Student: The target is a DUF2185 domain-containing protein from Comamonadaceae: MTWNFLQPRNLAVITTNRVVAGENEVLHVSHDEDDGGWQFLDGAAFAEADALVVGLGRMIDSDPTLAELADLPEGFVAKRRSKSDAWVRERRV
The starting binder is an antibody Fv: VH: QVQLQQSGAELVKPGASVKLSCKASGYIKPFTFINWVRQRPEQGLEWIGWIRLSSGETQYNEKFKGKATLTTDTSSSTAYMQLSRLTSEDSAVYFCARSGVNKVFTYWGQGTLVTVSA VL: DIVMTQSPATLSVTPGDRVSLSCRASQSVEEALHWYQQKSHESPRLLIKYAKILASGIPSRFSGSGSGSDFTLSINSVEPEDVGVYYCQNTYSTPYTFGAGTKLELK

The predicted pose of the binder on its target:
């Protein structure tokens, strides 16, 4: 309901075709320091051709549990075992 | 660590062409772009175009179509800009800048001075 | 092409001053407006992205505001090292145009 990200809803973010299709849940999120961008991934390996660009708002609308990560700093990754598990944050190595 | 290393200064005659390079170090994500920016003496910044490193897809400022040609070598993560039919108006510093899908120019190369002199 | 108009062209300041630099777009760019600082003989450096988000490593005395077509870069207490030229840039649509810059100089 409330938009908690500093970034606008239409910020372009990276995800995969499997996540967009609803086949896999988002389990790995990164806020990258190299370009300030966000990735919303299922944690499985994927080919470059499987990568998609969507709006940040679309990701949050499809999975409101992602809103908890609005304060994830650049250079950090958040991972969880399932959609019902808590996020674990760590600095990207 | 992300860094952009640009090729060295060029001194060329009118009518010649020059090919500038910009090597990106570090991991290259699927949507990594190299943007080129011109700055003529005592002037502001002009966006020339971008190239996607993984695919070679390009977008140009219409002003620079026919003047600049962007290419990439995916194996070395290097972007190139060829400037054709040079005139004194092309004398400038040319920067490259890395962006992701949102086109925020987060990292900039050191710039390459091109001097066109008869 | 979206024209980015910056004012003033030159701003002379004393350290400690609160200053504001204006950037106006000829049509709405939403939040796709970014600010860069360029010091003499250096490459530009990202200061503010998406109108108001402070870039990594940039001092908190810098801030940005605005949306649509009217944007402001503010420095709440100018330091001597802030001397340089400040550019705004649209990335809403190509070409990704820059303003002509505001030169910040010491009195």
């Amino acid at each position: 309901m409330t938009w908690n990200f500093l970034q606008p809803r239409n910020l372009a973010v990276i995800t995969t075709n499997r996540v967009v299709a609803g086949e896999n849940e988002v389990l790995h999120v990164s806020h990258d320091e190299d370009d300030g961008g966000w990735q919303f991934l299922d944690g499985a390996a994927f080919a470059e051709a499987d990568a998609l660009v969507v709006g940040l708002g679309r990701m949050i609308d499809s999975d409101p549990t992602l809103a908890e990560l609005a304060d994830l700093p650049e250079g950090f990754v958040a991972k969880r075992r399932s959609k019902s598990d808590a996020w674990v944050r760590e600095r990207r190595v | 660590q992300v860094q952009l290393q640009q090729s060295g200064a060029e001194l060329v005659k009118p009518g010649a062409s020059v090919k500038l390079s910009c090597k990106a170090s570090g991991y290259i994500k699927p949507f990594t772009f190299i943007n080129w920016v011109r700055q003529r003496p005592e002037q502001g910044l002009e966006w020339i175009g971008w190239i996607r490193l993984s695919s070679g897809e390009t977008q140009y400022n219409e002003k620079f179509k026919g003047k600049a040609t962007l290419t990439t070598d995916t194996s070395s993560s290097t972007a190139y800009m060829q400037l054709s039919r040079l005139t004194s108006e092309d004398s400038a510093v040319y920067f490259c800048a890395r962006s992701g899908v949102n086109k925020v120019f987060t990292y900039w190369g050191q710039g390459t001075l091109v001097t066109v002199s008869a | 092409d979206i024209v980015m108009t910056q004012s003033p062209a030159t701003l002379s300041v004393t350290p400690g001053d609160r200053v504001s630099l204006s950037c106006r777009a000829s049509q709405s760019v939403e939040e796709a407006l970014h600010w860069y600082q360029q010091k003499s003989h250096e490459s530009p450096r990202l200061l503010i992205k998406y109108a108001k988000i402070l870039a990594s490593g940039i001092p908190s005395r810098f801030s940005g505001s605005g949306s649509g077509s009217d944007f402001t870069l503010s420095i709440n207490s100018v330091e001597p090292e802030d001397v340089g030229v400040y550019y705004c840039q649209n990335t809403y649509s190509t070409p990704y145009t820059f303003g002509a810059g505001t030169k910040l100089e010491l009195k």
Where do they meet?

Tutor: Everything said here about binding, structures and outcomes alike, is computed rather than measured. Numbering is sequential along each chain, with HC and LC marking the binder's heavy and light chains. The HC faces the target's acidic D32–D35 stretch, its E48, and a hydrophobic patch of strand residues A12, I14, A51 and V53. The LC meets the target's L6–L11 loop and E74. Each variant is compared with the parent, the best design so far.

Student: Does HC S99→K strengthen the hold on the target?

Tutor: No, predicted binding gets far weaker. This CDR-H3 serine only grazes target D35, and lysine finds no steady partner. HC N102 also loses its backbone hydrogen bond to target A12, suggesting that the longer side chain disturbs the loop.

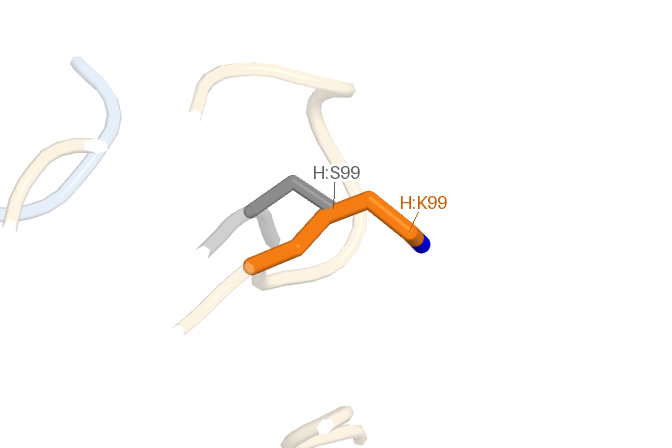
HC S99→K, with the old side chain gray and the new orange; target residues, blue in close-ups, are too distant to appear here. Here and below, any dashes link polar atoms that lie close in one sampled model; the discussion ignores those that don't recur across predictions.

Student: Is binding impaired by HC P30→V/T32→D/T106→S?

Tutor: No, it's predicted to be preserved. In CDR-H1, valine keeps proline's contact with target E48 but loses A51, while HC position 32 stays unengaged. In CDR-H3, serine only brushes target D34 and D35, where threonine rests. Without a gain, the parent stays.

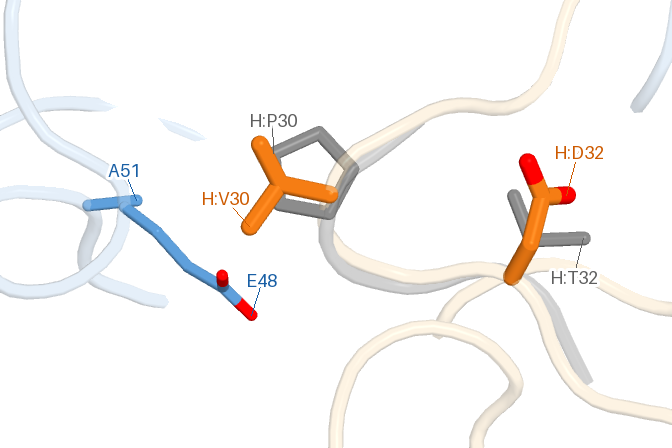
HC P30→V/T32→D, with target E48 and A51.

Student: Would HC F31→L make a stronger or weaker binder?

Tutor: Neither; the prediction is comparable. The CDR-H1 phenylalanine covers target I14, A51 and V53. Leucine keeps only I14, but apparently supplies enough hydrophobic bulk.

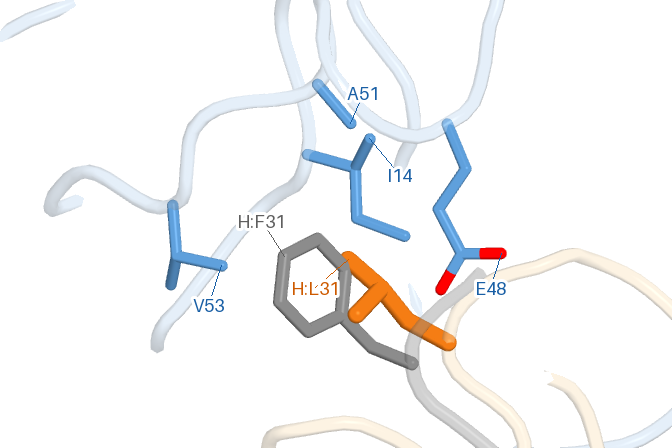
HC F31→L, with target I14, E48, A51 and V53.

Student: How would you describe the impact of HC F31→V?

Tutor: Negative, by the prediction. Valine still touches target I14 and V53, but neighboring HC P30 loses target E48 and A51. Shorter than leucine and branched nearer the backbone, valine may seat the loop differently.

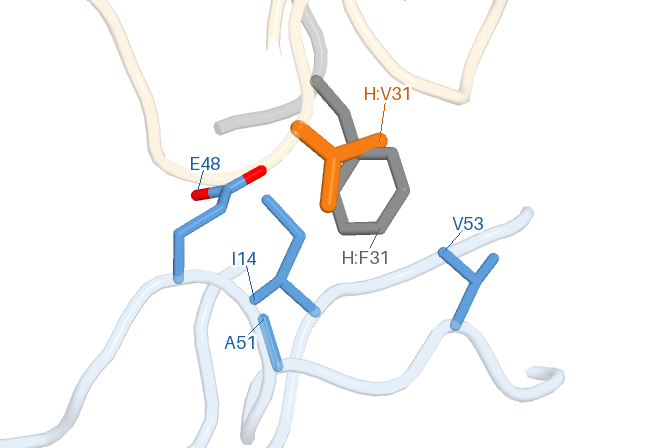
HC F31→V, with target I14, E48, A51 and V53.

Student: How does LC A32→H alter the interaction?

Tutor: The modelled interaction is enhanced, and this variant becomes the parent. The CDR-L1 alanine has no steady contact, whereas histidine hydrogen-bonds to target N10. A longer polar side chain probably suits that amide. HC T106 also gains a hydrogen bond to the target's D34 backbone.

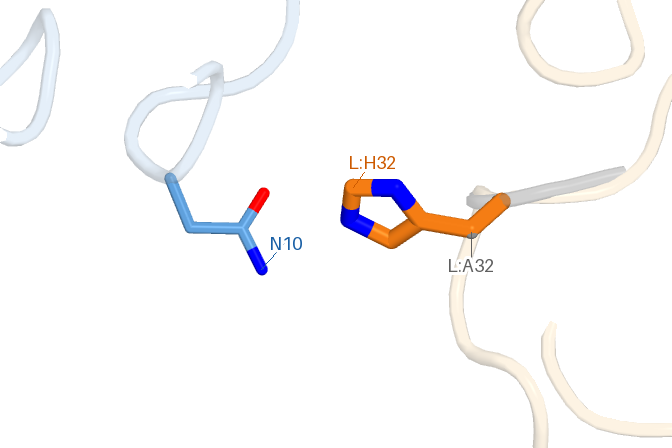
LC A32→H, with target N10.

Student: What would you anticipate from HC I28→T/P30→I/S55→N?

Tutor: A predicted improvement, and all three substitutions carry forward. Isoleucine lies against target E48 as proline does, while HC positions 28 in CDR-H1 and 55 in CDR-H2 stay unengaged. The contacts neither explain the gain nor single out a substitution.

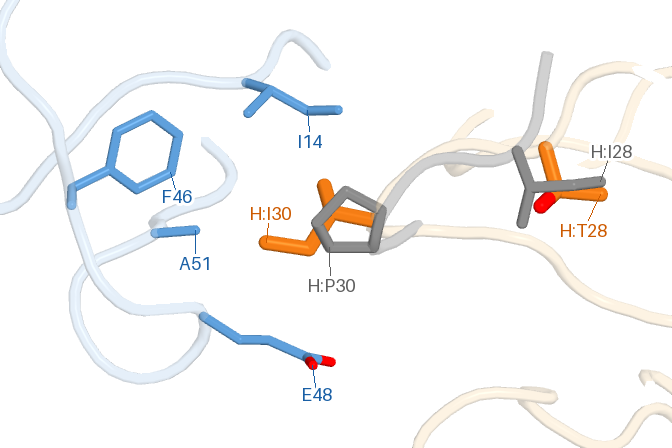
HC I28→T/P30→I, with target I14, F46, E48 and A51.

Student: Does HC I30→P/F31→G/N55→S strengthen binding?

Tutor: No, computed binding gets weaker. Proline adds target F46 and A51, and HC position 55 remains out of contact, but glycine abandons target I14, A51 and V53. Uncovering that patch is a plausible cause, though the two reversions may contribute.

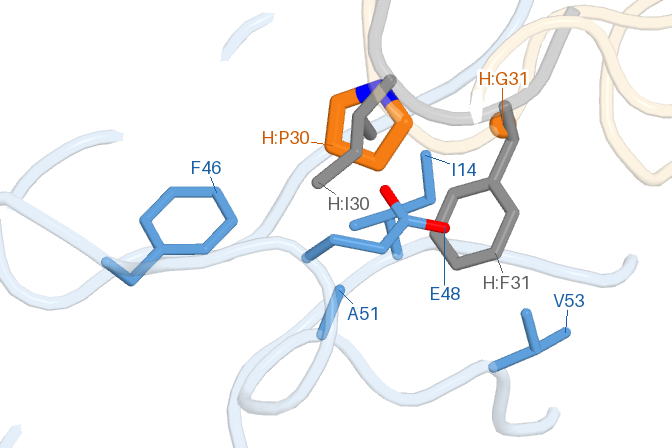
HC I30→P/F31→G, with target I14, F46, E48, A51 and V53.

Student: Is binding impaired by HC G100→R?

Tutor: No, it's expected to be preserved. The CDR-H3 glycine skims target D35; arginine leans on it and forms a salt bridge with target D32. However, HC K29 loses its bridges to those aspartates, so the new charge may simply displace an existing one.

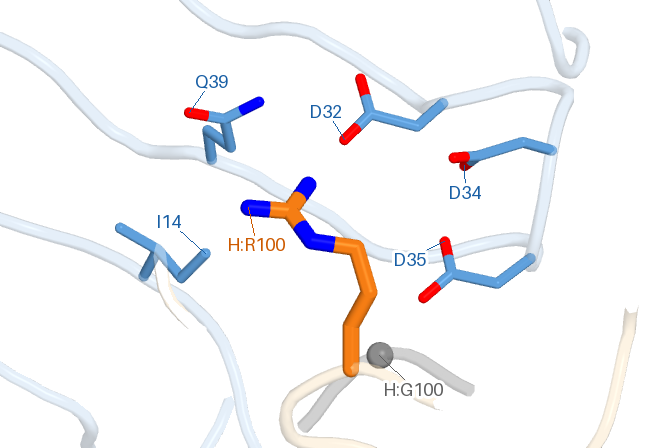
HC G100→R, with target D32, D34 and D35.

Student: Would HC S54→T give a stronger or weaker binder?

Tutor: Neither, as modelled. Both side chains offer a hydroxyl from CDR-H2 and hydrogen-bond to target E48, so the extra methyl seems immaterial.

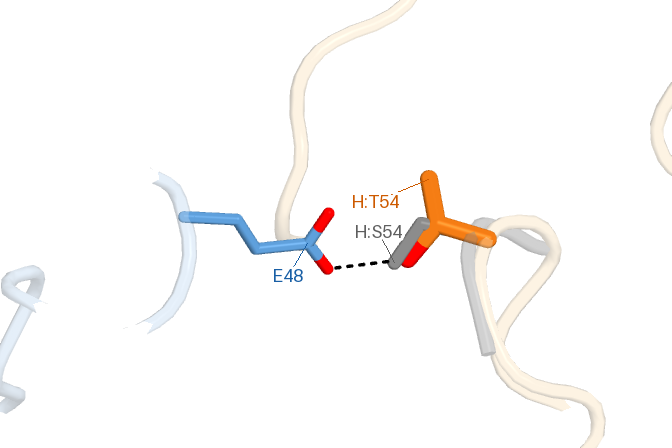
HC S54→T, with target E48.

Student: What is the impact of HC N102→K?

Tutor: Strongly negative, the prediction suggests. The CDR-H3 asparagine nestles against target L11 and A12 and hydrogen-bonds to the A12 backbone. The lysine variant cannot be placed reliably, so a poor fit for the long, charged side chain is only an inference.

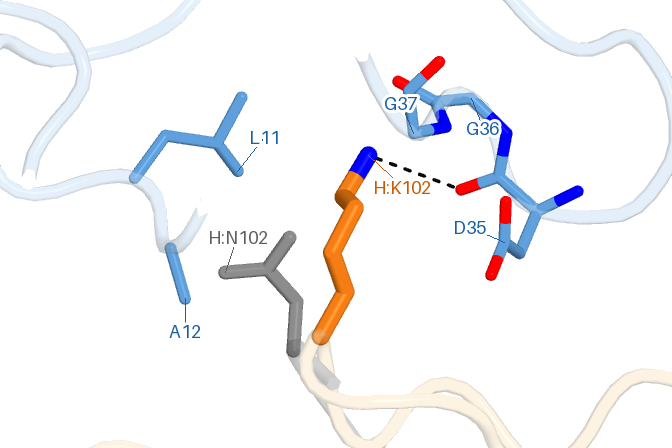
HC N102→K, with target L11, A12 and D35.

Student: How does HC N102→V/T106→Y with LC I53→M alter the interaction?

Tutor: Its predicted strength is about unaltered. Valine keeps target L11 but loses A12. Tyrosine replaces threonine's glancing contact with packing along target E33–G36 and a hydrogen bond to E74. In CDR-L2, methionine meets target L6 and Q7 as isoleucine does. Gains and losses may cancel.

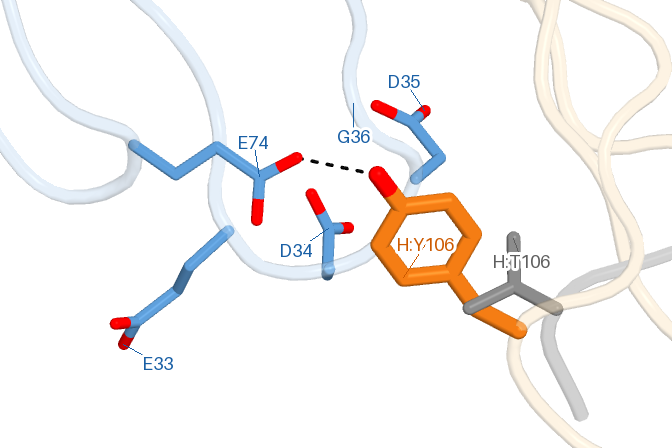
HC T106→Y, with target E33–G36 and E74.

Student: What would you anticipate from HC Y107→W?

Tutor: Essentially no change in computed binding. At the end of CDR-H3, tyrosine rests on target D34, whereas tryptophan hydrogen-bonds to its backbone, apparently an even trade.

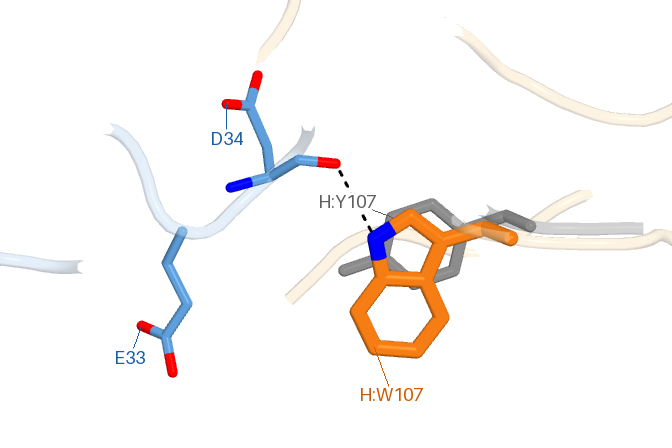
HC Y107→W, with target E33 and D34.

Student: Does HC I30→P/N55→S/N102→H strengthen the hold?

Tutor: No, predicted binding gets weaker. Histidine leaves target L11 and A12 to hydrogen-bond with the D35 backbone. Proline adds target A51, and HC position 55 stays unengaged. Losing the asparagine's anchorage may matter, but the reversions prevent assigning blame.

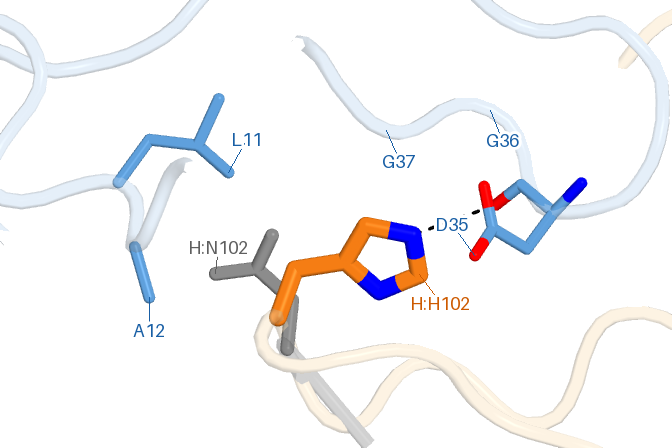
HC N102→H, with target L11, A12 and D35.

Student: Is binding impaired by LC E30→F?

Tutor: No, it's preserved in the model. The CDR-L1 glutamate hydrogen-bonds to target N10, which phenylalanine hardly reaches. That bond seems dispensable, perhaps because LC H32 engages the same residue.

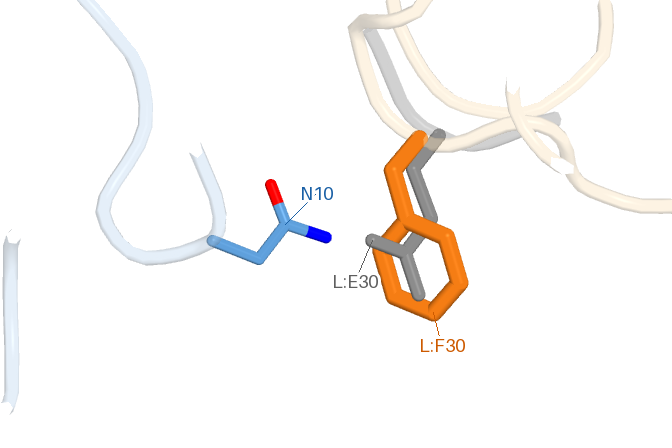
LC E30→F, with target N10.

Student: Would HC N102→L/T106→K with LC Y50→V bind more strongly or weakly?

Tutor: More weakly, by the prediction. Leucine touches target L11 and G37 but cannot make asparagine's hydrogen bond to A12. Lysine trades threonine's faint contacts for a bond to the target's E33 backbone. In CDR-L2, valine retains tyrosine's partners, target P8 and L11. The lost bond or lost ring could be responsible; neither is isolated.

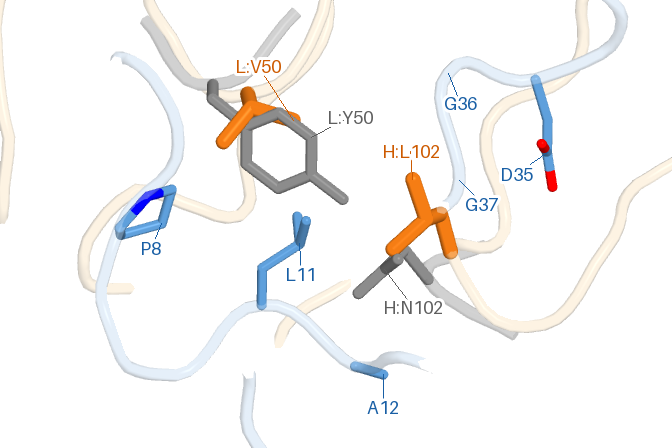
HC N102→L and LC Y50→V, with target P8, L11, A12 and G37.

Student: How would you describe the impact of HC T106→Y alone?

Tutor: Positive, as predicted, and this variant becomes the parent. Where threonine grazes target D34 and D35, the ring spreads over D34–G36 and E74, and its hydroxyl can supply the new hydrogen bond to E74. This suggests that HC N102→V, LC I53→M or both mask the benefit in the earlier combination.

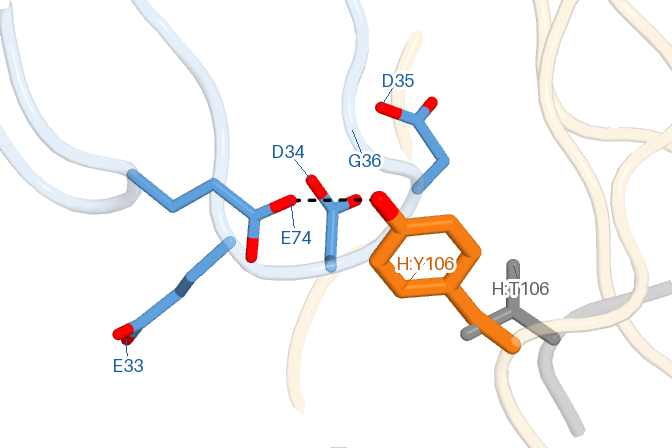
HC T106→Y, with target E33–G36 and E74.

Student: How does HC I30→L/R98→G/Y106→L alter the interaction?

Tutor: The modelled interaction is diminished. HC L30 adds target F46 and A51, but glycine removes a CDR-H3 salt bridge to target D34, and HC L106 no longer reaches target G36 or E74. Those losses probably outweigh the added packing, though their shares are unknown.

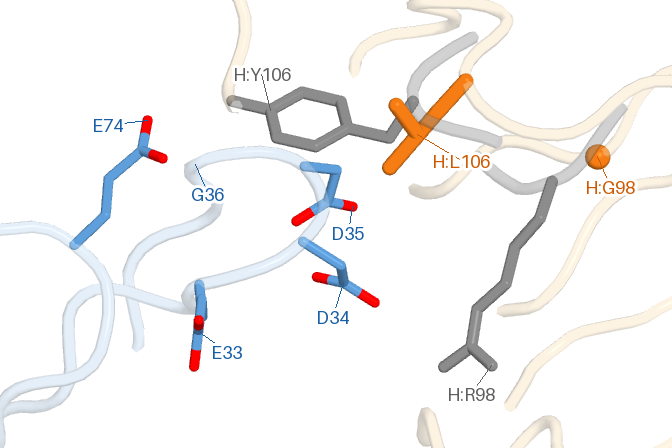
HC R98→G/Y106→L, with target E33–G36 and E74.

Student: What would you anticipate from HC I30→R?

Tutor: Essentially no predicted change. Arginine keeps isoleucine's contact with target E48, and adds packing and a backbone hydrogen bond at target F46. The cost of restraining a flexible side chain may offset these.

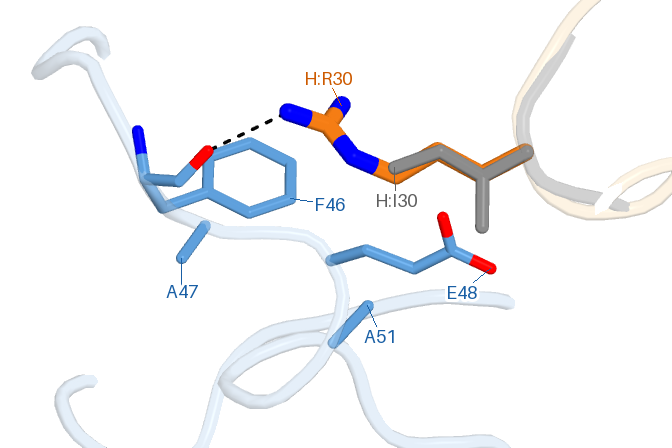
HC I30→R, with target F46, A47, E48 and A51.

Student: Which design comes out best?

Tutor: The one carrying HC I28→T/P30→I/S55→N/T106→Y and LC A32→H. It is predicted to bind far better than the start, with a confidently modelled interface.
Its sequence is: VH: QVQLQQSGAELVKPGASVKLSCKASGYTKIFTFINWVRQRPEQGLEWIGWIRLSNGETQYNEKFKGKATLTTDTSSSTAYMQLSRLTSEDSAVYFCARSGVNKVFYYWGQGTLVTVSA VL: DIVMTQSPATLSVTPGDRVSLSCRASQSVEEHLHWYQQKSHESPRLLIKYAKILASGIPSRFSGSGSGSDFTLSINSVEPEDVGVYYCQNTYSTPYTFGAGTKLELK

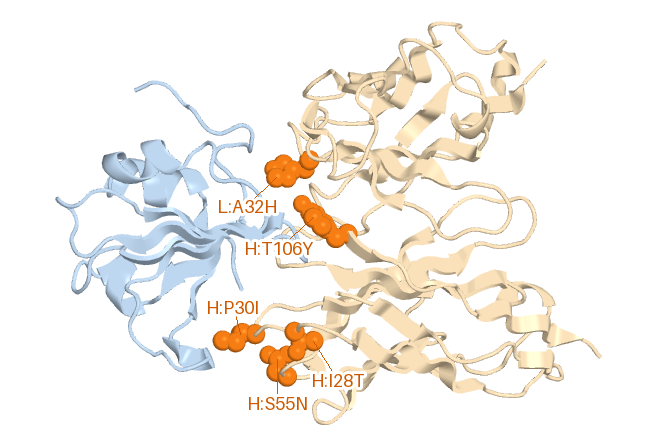
The final complex, with the target pale blue, the binder pale orange and side chains that differ from the start as orange spheres.

Student: What does this target want from a binder?

Tutor: The predictions favor tyrosine at HC 106, spanning the target's acidic loop and E74, and histidine at LC 32, bonding to target N10. Each helps as a single substitution. HC T28, I30 and N55 help as a group, for unclear reasons.

They also favor keeping a large hydrophobic side chain, phenylalanine or leucine, at HC 31 over target I14, and asparagine at HC 102 against the target's A12 backbone. HC K29 and R98 supply positive charge to the target's aspartates, although neither is tested alone.

Avoid lysine at HC 99 or 102, and shrinking HC 31 to valine or, probably, glycine. Acidic as the site is, extra arginine at HC 30 or 100 brings no predicted gain, so fit appears to matter more than added charge.